Our target was the aminodeoxyfutalosine deaminase/imidazolonepropionase-like composite domain-containing protein from Streptomyces.

Target sequence: MPTLHATAADESAVLVDGGLVKALGPYEDLAAAHPDARVRRWPGILTPGLLNPYGPEILEHTYHPDPREADTYGTTPIGGERAREIFRAEPSRLGASARRGVQRLFAHGTVAIAGELRAKPVLEVAQRSGLVFGGRPDRLPGPVSLSPKPLVLLPALAVGGPARFAVFDVADREELVRRGASTCVATVIGGRLVYRGR

Starting binder sequence: MAIVSFTENGKKYLYLIGPEGISIAALVHIGPDEVEIEFSKDGDKISEEDVVELVKELKKKYPDKKIRFKGANEKIKKKLEELGYKVEEN

Predicted structure:
Amino acid sequence: MPTLHATAADESAVLVDGGLVKALGPYEDLAAAHPDARVRRWPGILTPGLLNPYGPEILEHTYHPDPREADTYGTTPIGGERAREIFRAEPSRLGASARRGVQRLFAHGTVAIAGELRAKPVLEVAQRSGLVFGGRPDRLPGPVSLSPKPLVLLPALAVGGPARFAVFDVADREELVRRGASTCVATVIGGRLVYRGR
Amino acid sequence: MAIVSFTENGKKYLYLIGPEGISIAALVHIGPDEVEIEFSKDGDKISEEDVVELVKELKKKYPDKKIRFKGANEKIKKKLEELGYKVEEN
Repeated sequence: MPTLHATAADESAVLVDGGLVKALGPYEDLAAAHPDARVRRWPGILTPGLLNPYGPEILEHTYHPDPREADTYGTTPIGGERAREIFRAEPSRLGASARRGVQRLFAHGTVAIAGELRAKPVLEVAQRSGLVFGGRPDRLPGPVSLSPKPLVLLPALAVGGPARFAVFDVADREELVRRGASTCVATVIGGRLVYRGR
Repeated sequence: MAIVSFTENGKKYLYLIGPEGISIAALVHIGPDEVEIEFSKDGDKISEEDVVELVKELKKKYPDKKIRFKGANEKIKKKLEELGYKVEEN
């Protein structure tokens, strides 16, 4: 069943069916041409989604706590030597931590990561998530972040291409840059809504 | 400055990540004897210093290939010509 995604700040809409972009254009034109499509309306703007260049740093070198262990580890991501100690003591935490890290990436409109994942459980989680993988040099400047500066948008959506995009509750790309990726309200990969904020 | 890449549908996109936060997309065509860099209109806010760093990184990554450039704006074209490269039109 096709789904027509429309945003409040941008008159353009995206028709999705079978994991692919079937049409792009003004909402009114697409809605008239596809009366059977399910309509999803979002605040803000629709974008091709973000590439986060800090894949290994976020997924392998950061422990994303289990909420059930909040008395021990808190609820915020743990980096650095402490994360290394946690994974050394219990390597079985790598996969579950990575799953929670992927959820955080999706909550920030991230649909691609860069960097080589070397831990097999982490790589498997990332591959199953539908994230796309990019390359990078071994070292990157700047602090690791779920909302890095600069934000890196993927190439524009195209008809026939993958239904992969993110919606941010901002008026335009200038505001997106200013406020960052935490303004994400929806992330779609393979035509499926992998994150919905409120 | 760093170069991040993304491959989709056989096309390779390069993003330049610098301290001032601007990423620039370039489409890369890799052949047996050469690499062609096509600058994106959407990512054309690169400095002359970024051009120098891009050339250095490309020479490092593709030492045995000729590097060709396409689609650069006038400022970037002049800088690339100073560095000894021809720049073709889109």

All the structures and effects on binding here were predictions, presumably reasonable guesses but never measurements.

## Mutant 1

We began with F to S at position 6 and I to P at position 17. This mutant's predicted binding fell far short of the running best, our starting design. In the binder's first strand, F6 had rested against target L51, A112, V132, L154 and P155, while loop residue I17 met target P53 and P150. Now the binder could not be placed reliably. Serine would leave that hydrophobic patch largely uncovered, but either edit could have been responsible.

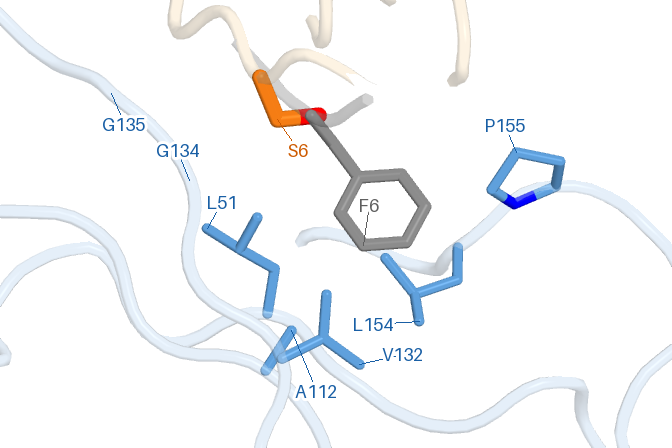
F to S at position 6, laid onto the earlier pose near target L51, V132, L154 and P155, with the old side chain gray, the new one orange and target residues blue. Each close-up shows one of several predicted models, with close polar atoms joined by dashes; the description keeps to bonds found in a majority of the models.

## Mutant 2

F to Q at position 6, on its own, appeared detrimental to predicted binding. Again the pose was uncertain. Glutamine has more reach than serine, but its polar amide was probably a poor substitute for a ring among the target's hydrophobic side chains.

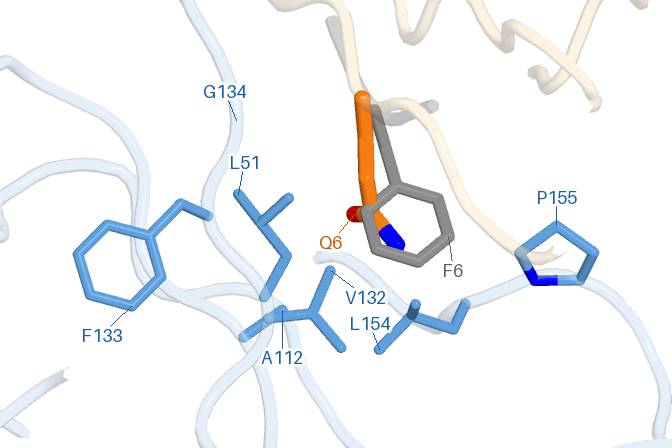
F to Q at position 6, with target L51, V132, L154 and P155.

## Mutant 3

E to K at position 8 made predicted binding much weaker. Binder E8, further along the first strand, had formed a salt bridge with target R164. Lysine presumably turned attraction into repulsion, and no dependable pose emerged.

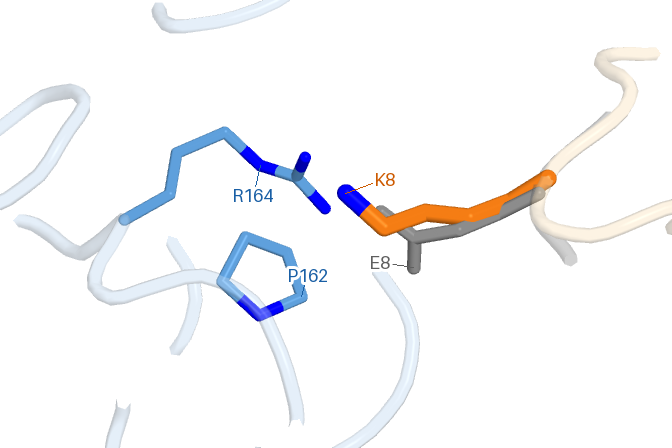
E to K at position 8, laid onto the earlier pose beside target P162 and R164.

## Mutant 4

Y to H at position 15 rendered the binder less potent in the prediction. Both rings, projecting from the second strand, lay against target V152, so the contacts did not explain the loss. Perhaps histidine was too polar for this neighbor.

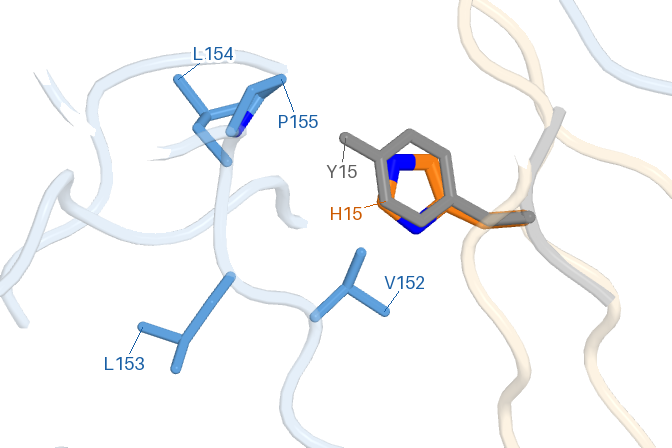
Y to H at position 15, beside target V152 through P155.

## Mutant 5

With E to Q at position 8 and E to L at position 48, predicted binding paralleled the running best. Binder Q8 replaced the salt bridge with a hydrogen bond to target R164, suggesting that the charge was dispensable. Position 48, in the binder's first helix, had no lasting target contact either way. We kept neither edit.

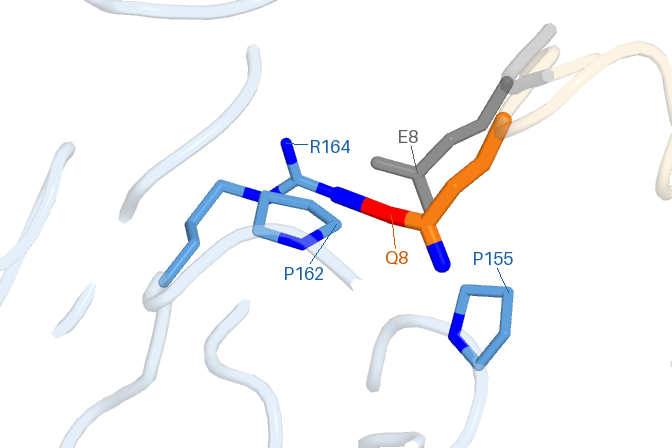
E to Q at position 8, with target P155, P162 and R164.

## Mutant 6

I to V at position 3 appeared inconsequential for modelled binding. Both versions of this loop residue only grazed target G135, R136 and P137, so losing a methyl group presumably cost little. Isoleucine stayed.

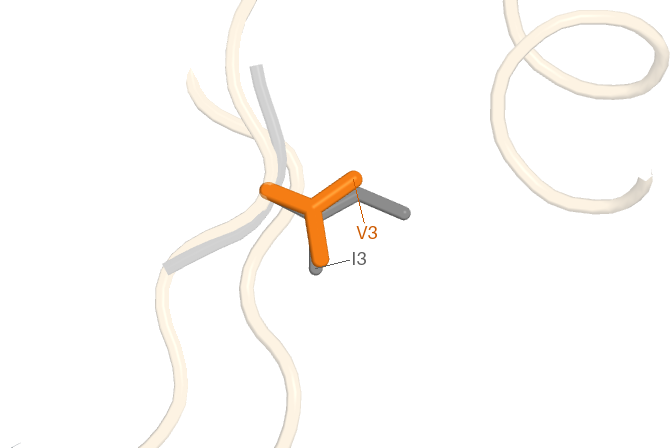
I to V at position 3, with no target residue close enough to draw.

## Mutant 7

Y to L at position 15 made predicted binding stronger. Where tyrosine had leaned on target V152, leucine lightly brushed L51, V152, L153 and L154. But notice what happened elsewhere: binder N9 reached target P162, binder I22 met target L153, and binder G21 formed a backbone hydrogen bond with target L151.

A compact side chain that, unlike histidine, was fully nonpolar may have let the binder settle against this target loop. This became the running best.

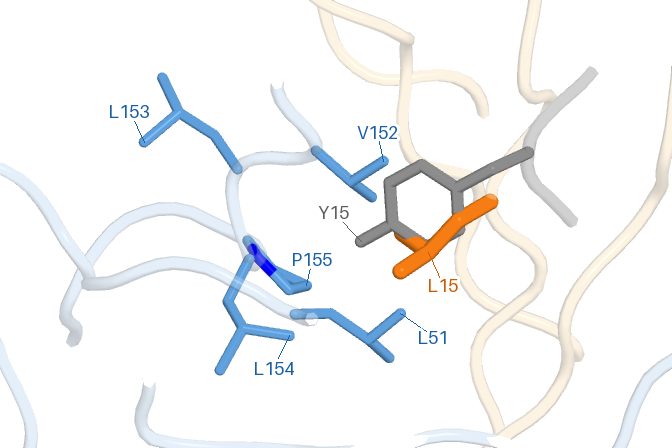
Y to L at position 15, with target L51 and V152 through P155.

## Mutant 8

I to P at position 17, this time alone and with L15 in place, rendered the binder more potent in the prediction. Binder I17 had by then been touching target V152, whereas proline made no persistent contact. Meanwhile, binder M1 and A2 gained contacts with target P150 and P137, respectively, and binder S23 hydrogen-bonded to the backbone of target L153. Binder N9 lost target P162.

Proline restricts the backbone, so it may have helped by shaping the loop. We carried it forward, noting that its earlier appearance had been in different company.

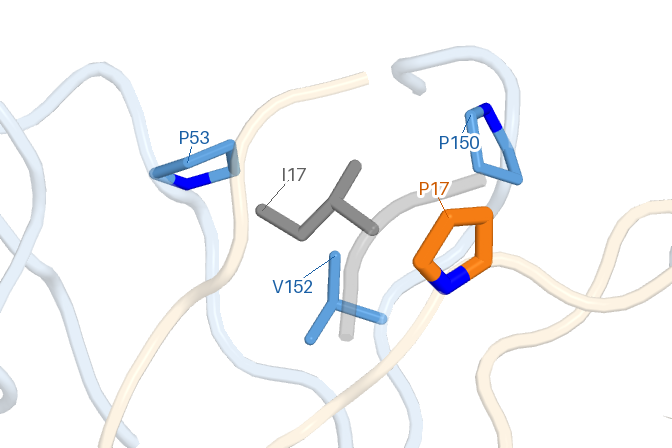
I to P at position 17, near target P53, P150 and V152.

## Mutant 9

With M to I at position 1 and E to D at position 8, the mutant was predicted to underperform the running best badly. Binder M1 had touched target P150 and V152, and binder E8 had lain against target P162 while pairing with R164. The mutant found no convincing placement. Aspartate keeps the charge but is one carbon shorter, so reach may have mattered, although the other edit could also have hurt.

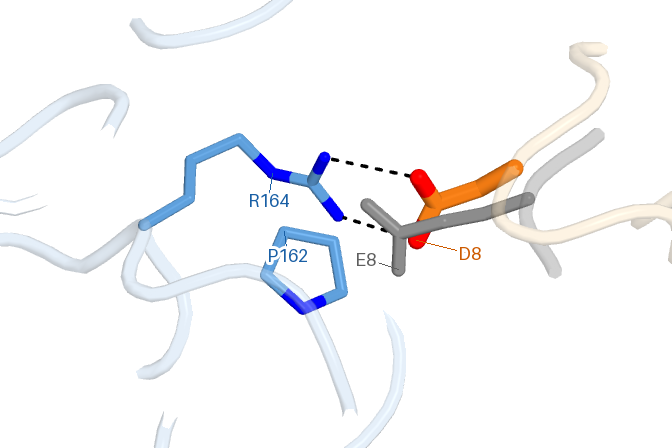
E to D at position 8, with target P162 and R164.

## Mutant 10

F to E at position 6 and E to D at position 57 together appeared severely detrimental to predicted binding. Binder F6 had covered target V132, L154 and P155; glutamate held no stable contact, and the binder took a different pose. Position 57, in the first helix, stayed off the interface. The cost of burying a charge in a hydrophobic patch was the likelier cause, consistent with the other polar replacements of F6.

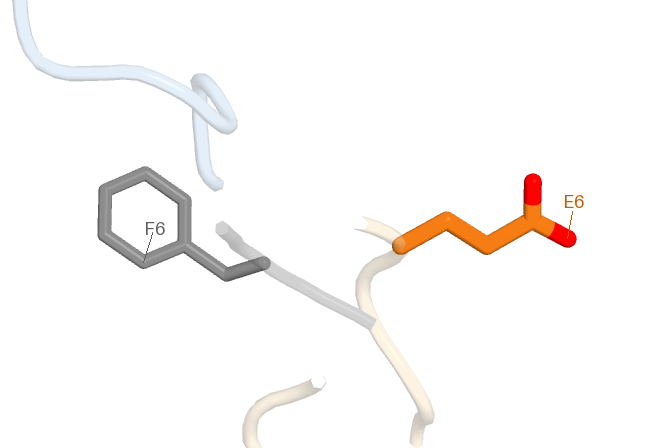
F to E at position 6, with the old binder laid onto the new pose and no target residue close enough to draw.

## Mutant 11

V to I at position 4 made predicted binding essentially no different. This first-strand residue kept its contact with target L51, and the longer side chain also reached R136. An extra contact brought no evident gain, so valine remained.

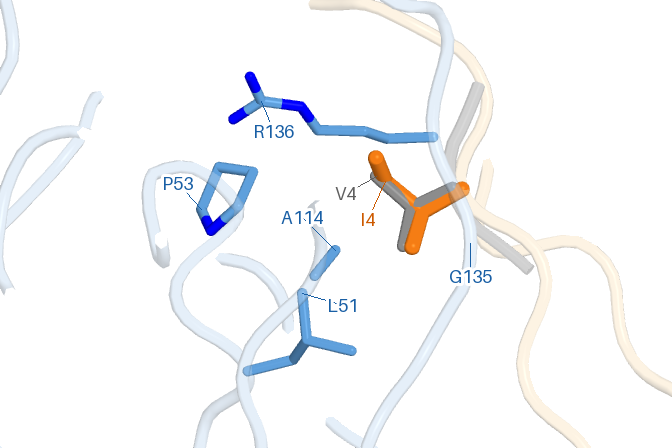
V to I at position 4, with target L51, P53 and R136.

## Mutant 12

E to S at position 8, with A to L at position 25, rendered the binder far less potent in the prediction. Binder E8 had engaged target P162 and R164, while A25, in the third strand, had just skimmed target P155. No trustworthy pose remained. Serine may have been too short to reach the arginine, or leucine too bulky for its space; we could not separate the two.

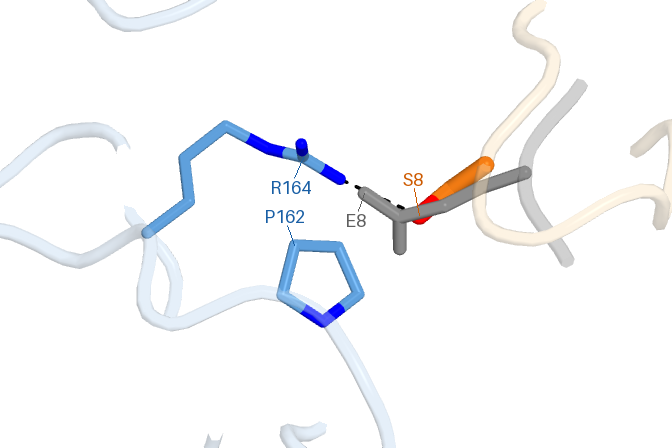
E to S at position 8, with target P162 and R164.

## Mutant 13

With V to I at position 4 and G to S at position 18, predicted binding outperformed the running best. Binder I4 again touched target R136 as well as L51, while loop position 18 made no sustained contact before or after. Since isoleucine alone had been neutral, the gain pointed to serine or to the combination. The contacts did not explain it, though serine might have steadied the loop beside binder P17. We kept both edits.

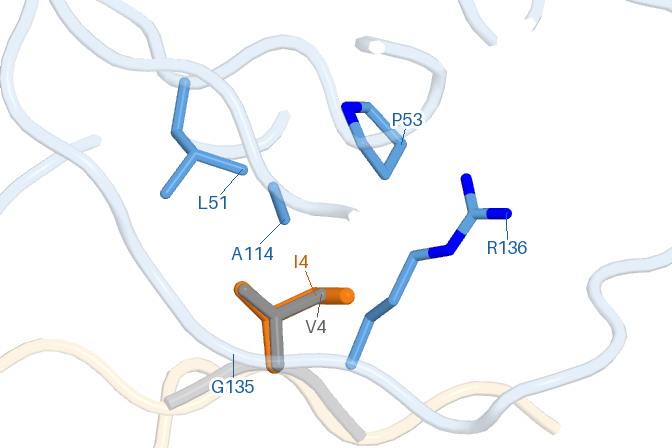
V to I at position 4, with target L51, G135 and R136.

## Mutant 14

E to Q at position 8 and I to L at position 46 together appeared inconsequential for predicted binding. Binder Q8 gave up the P162 contact and the salt bridge, but hydrogen-bonded to target R164 and the backbone of P155 and A156, and rested against P155. Binder F6 gained target L51 and F133, while loop position 46 remained uninvolved. The new contacts may simply have offset the lost ones, and neither edit was retained.

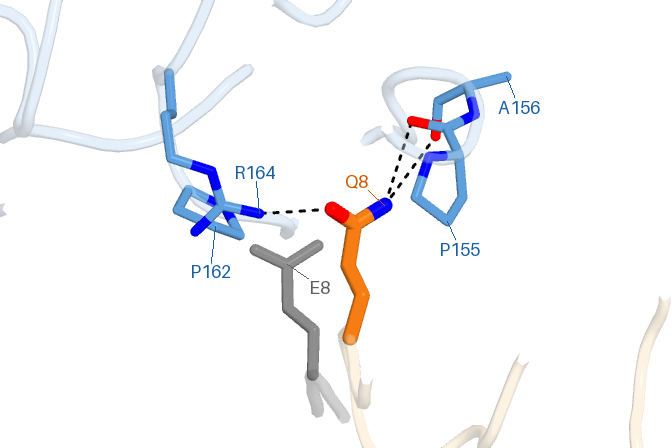
E to Q at position 8, with target P155, A156, P162 and R164.

## Mutant 15

A to W at position 2 made modelled binding neither stronger nor weaker. Near the binder's N terminus, alanine had only glanced off target L140, whereas tryptophan lay against P150 and V152. Added bulk here brought no apparent benefit, so alanine stayed.

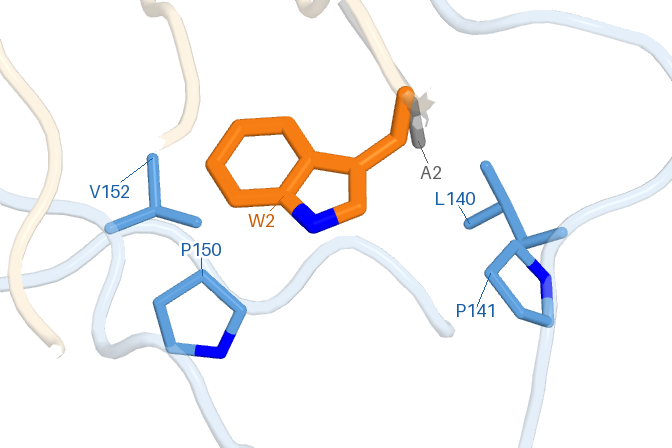
A to W at position 2, near target L140, P150 and V152.

## What the predictions favored

The overall best was mutant 13, carrying I4, L15, P17 and S18. It had a confidently modelled interface and was predicted to bind far better than the start.

Final binder sequence: MAIISFTENGKKYLLLPSPEGISIAALVHIGPDEVEIEFSKDGDKISEEDVVELVKELKKKYPDKKIRFKGANEKIKKKLEELGYKVEEN

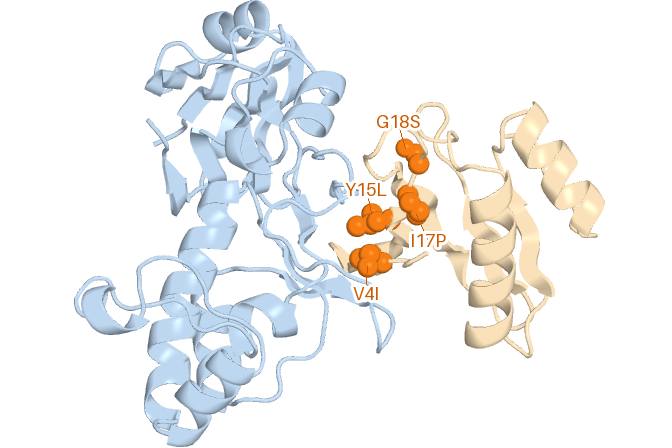
The final complex, with the target pale blue, the binder pale orange and side chains that differ from the start as orange spheres.

So what did this target want? The predictions favored a hydrophobic face held in register by backbone hydrogen bonds, from binder S5 to target G135 and from binder G21 and S23 to target L151 and L153. Binder F6 covered target V132, L154 and P155, and every mutant with a polar residue there fared worse. Valine or isoleucine at binder position 4 suited target L51, and leucine at position 15, against target V152 and P155, beat tyrosine and histidine. Binder Y13 and A25 also met target P155, while binder I22 touched target L151, L153 and V177.

At binder position 8, the predictions favored glutamate or glutamine, both long enough to reach target R164 and able to accept its hydrogen bonds. They argued against a positive charge there and, less certainly, against shorter side chains. Finally, they favored proline and serine at binder loop positions 17 and 18, apparently for the loop's shape, since neither held on to the target directly.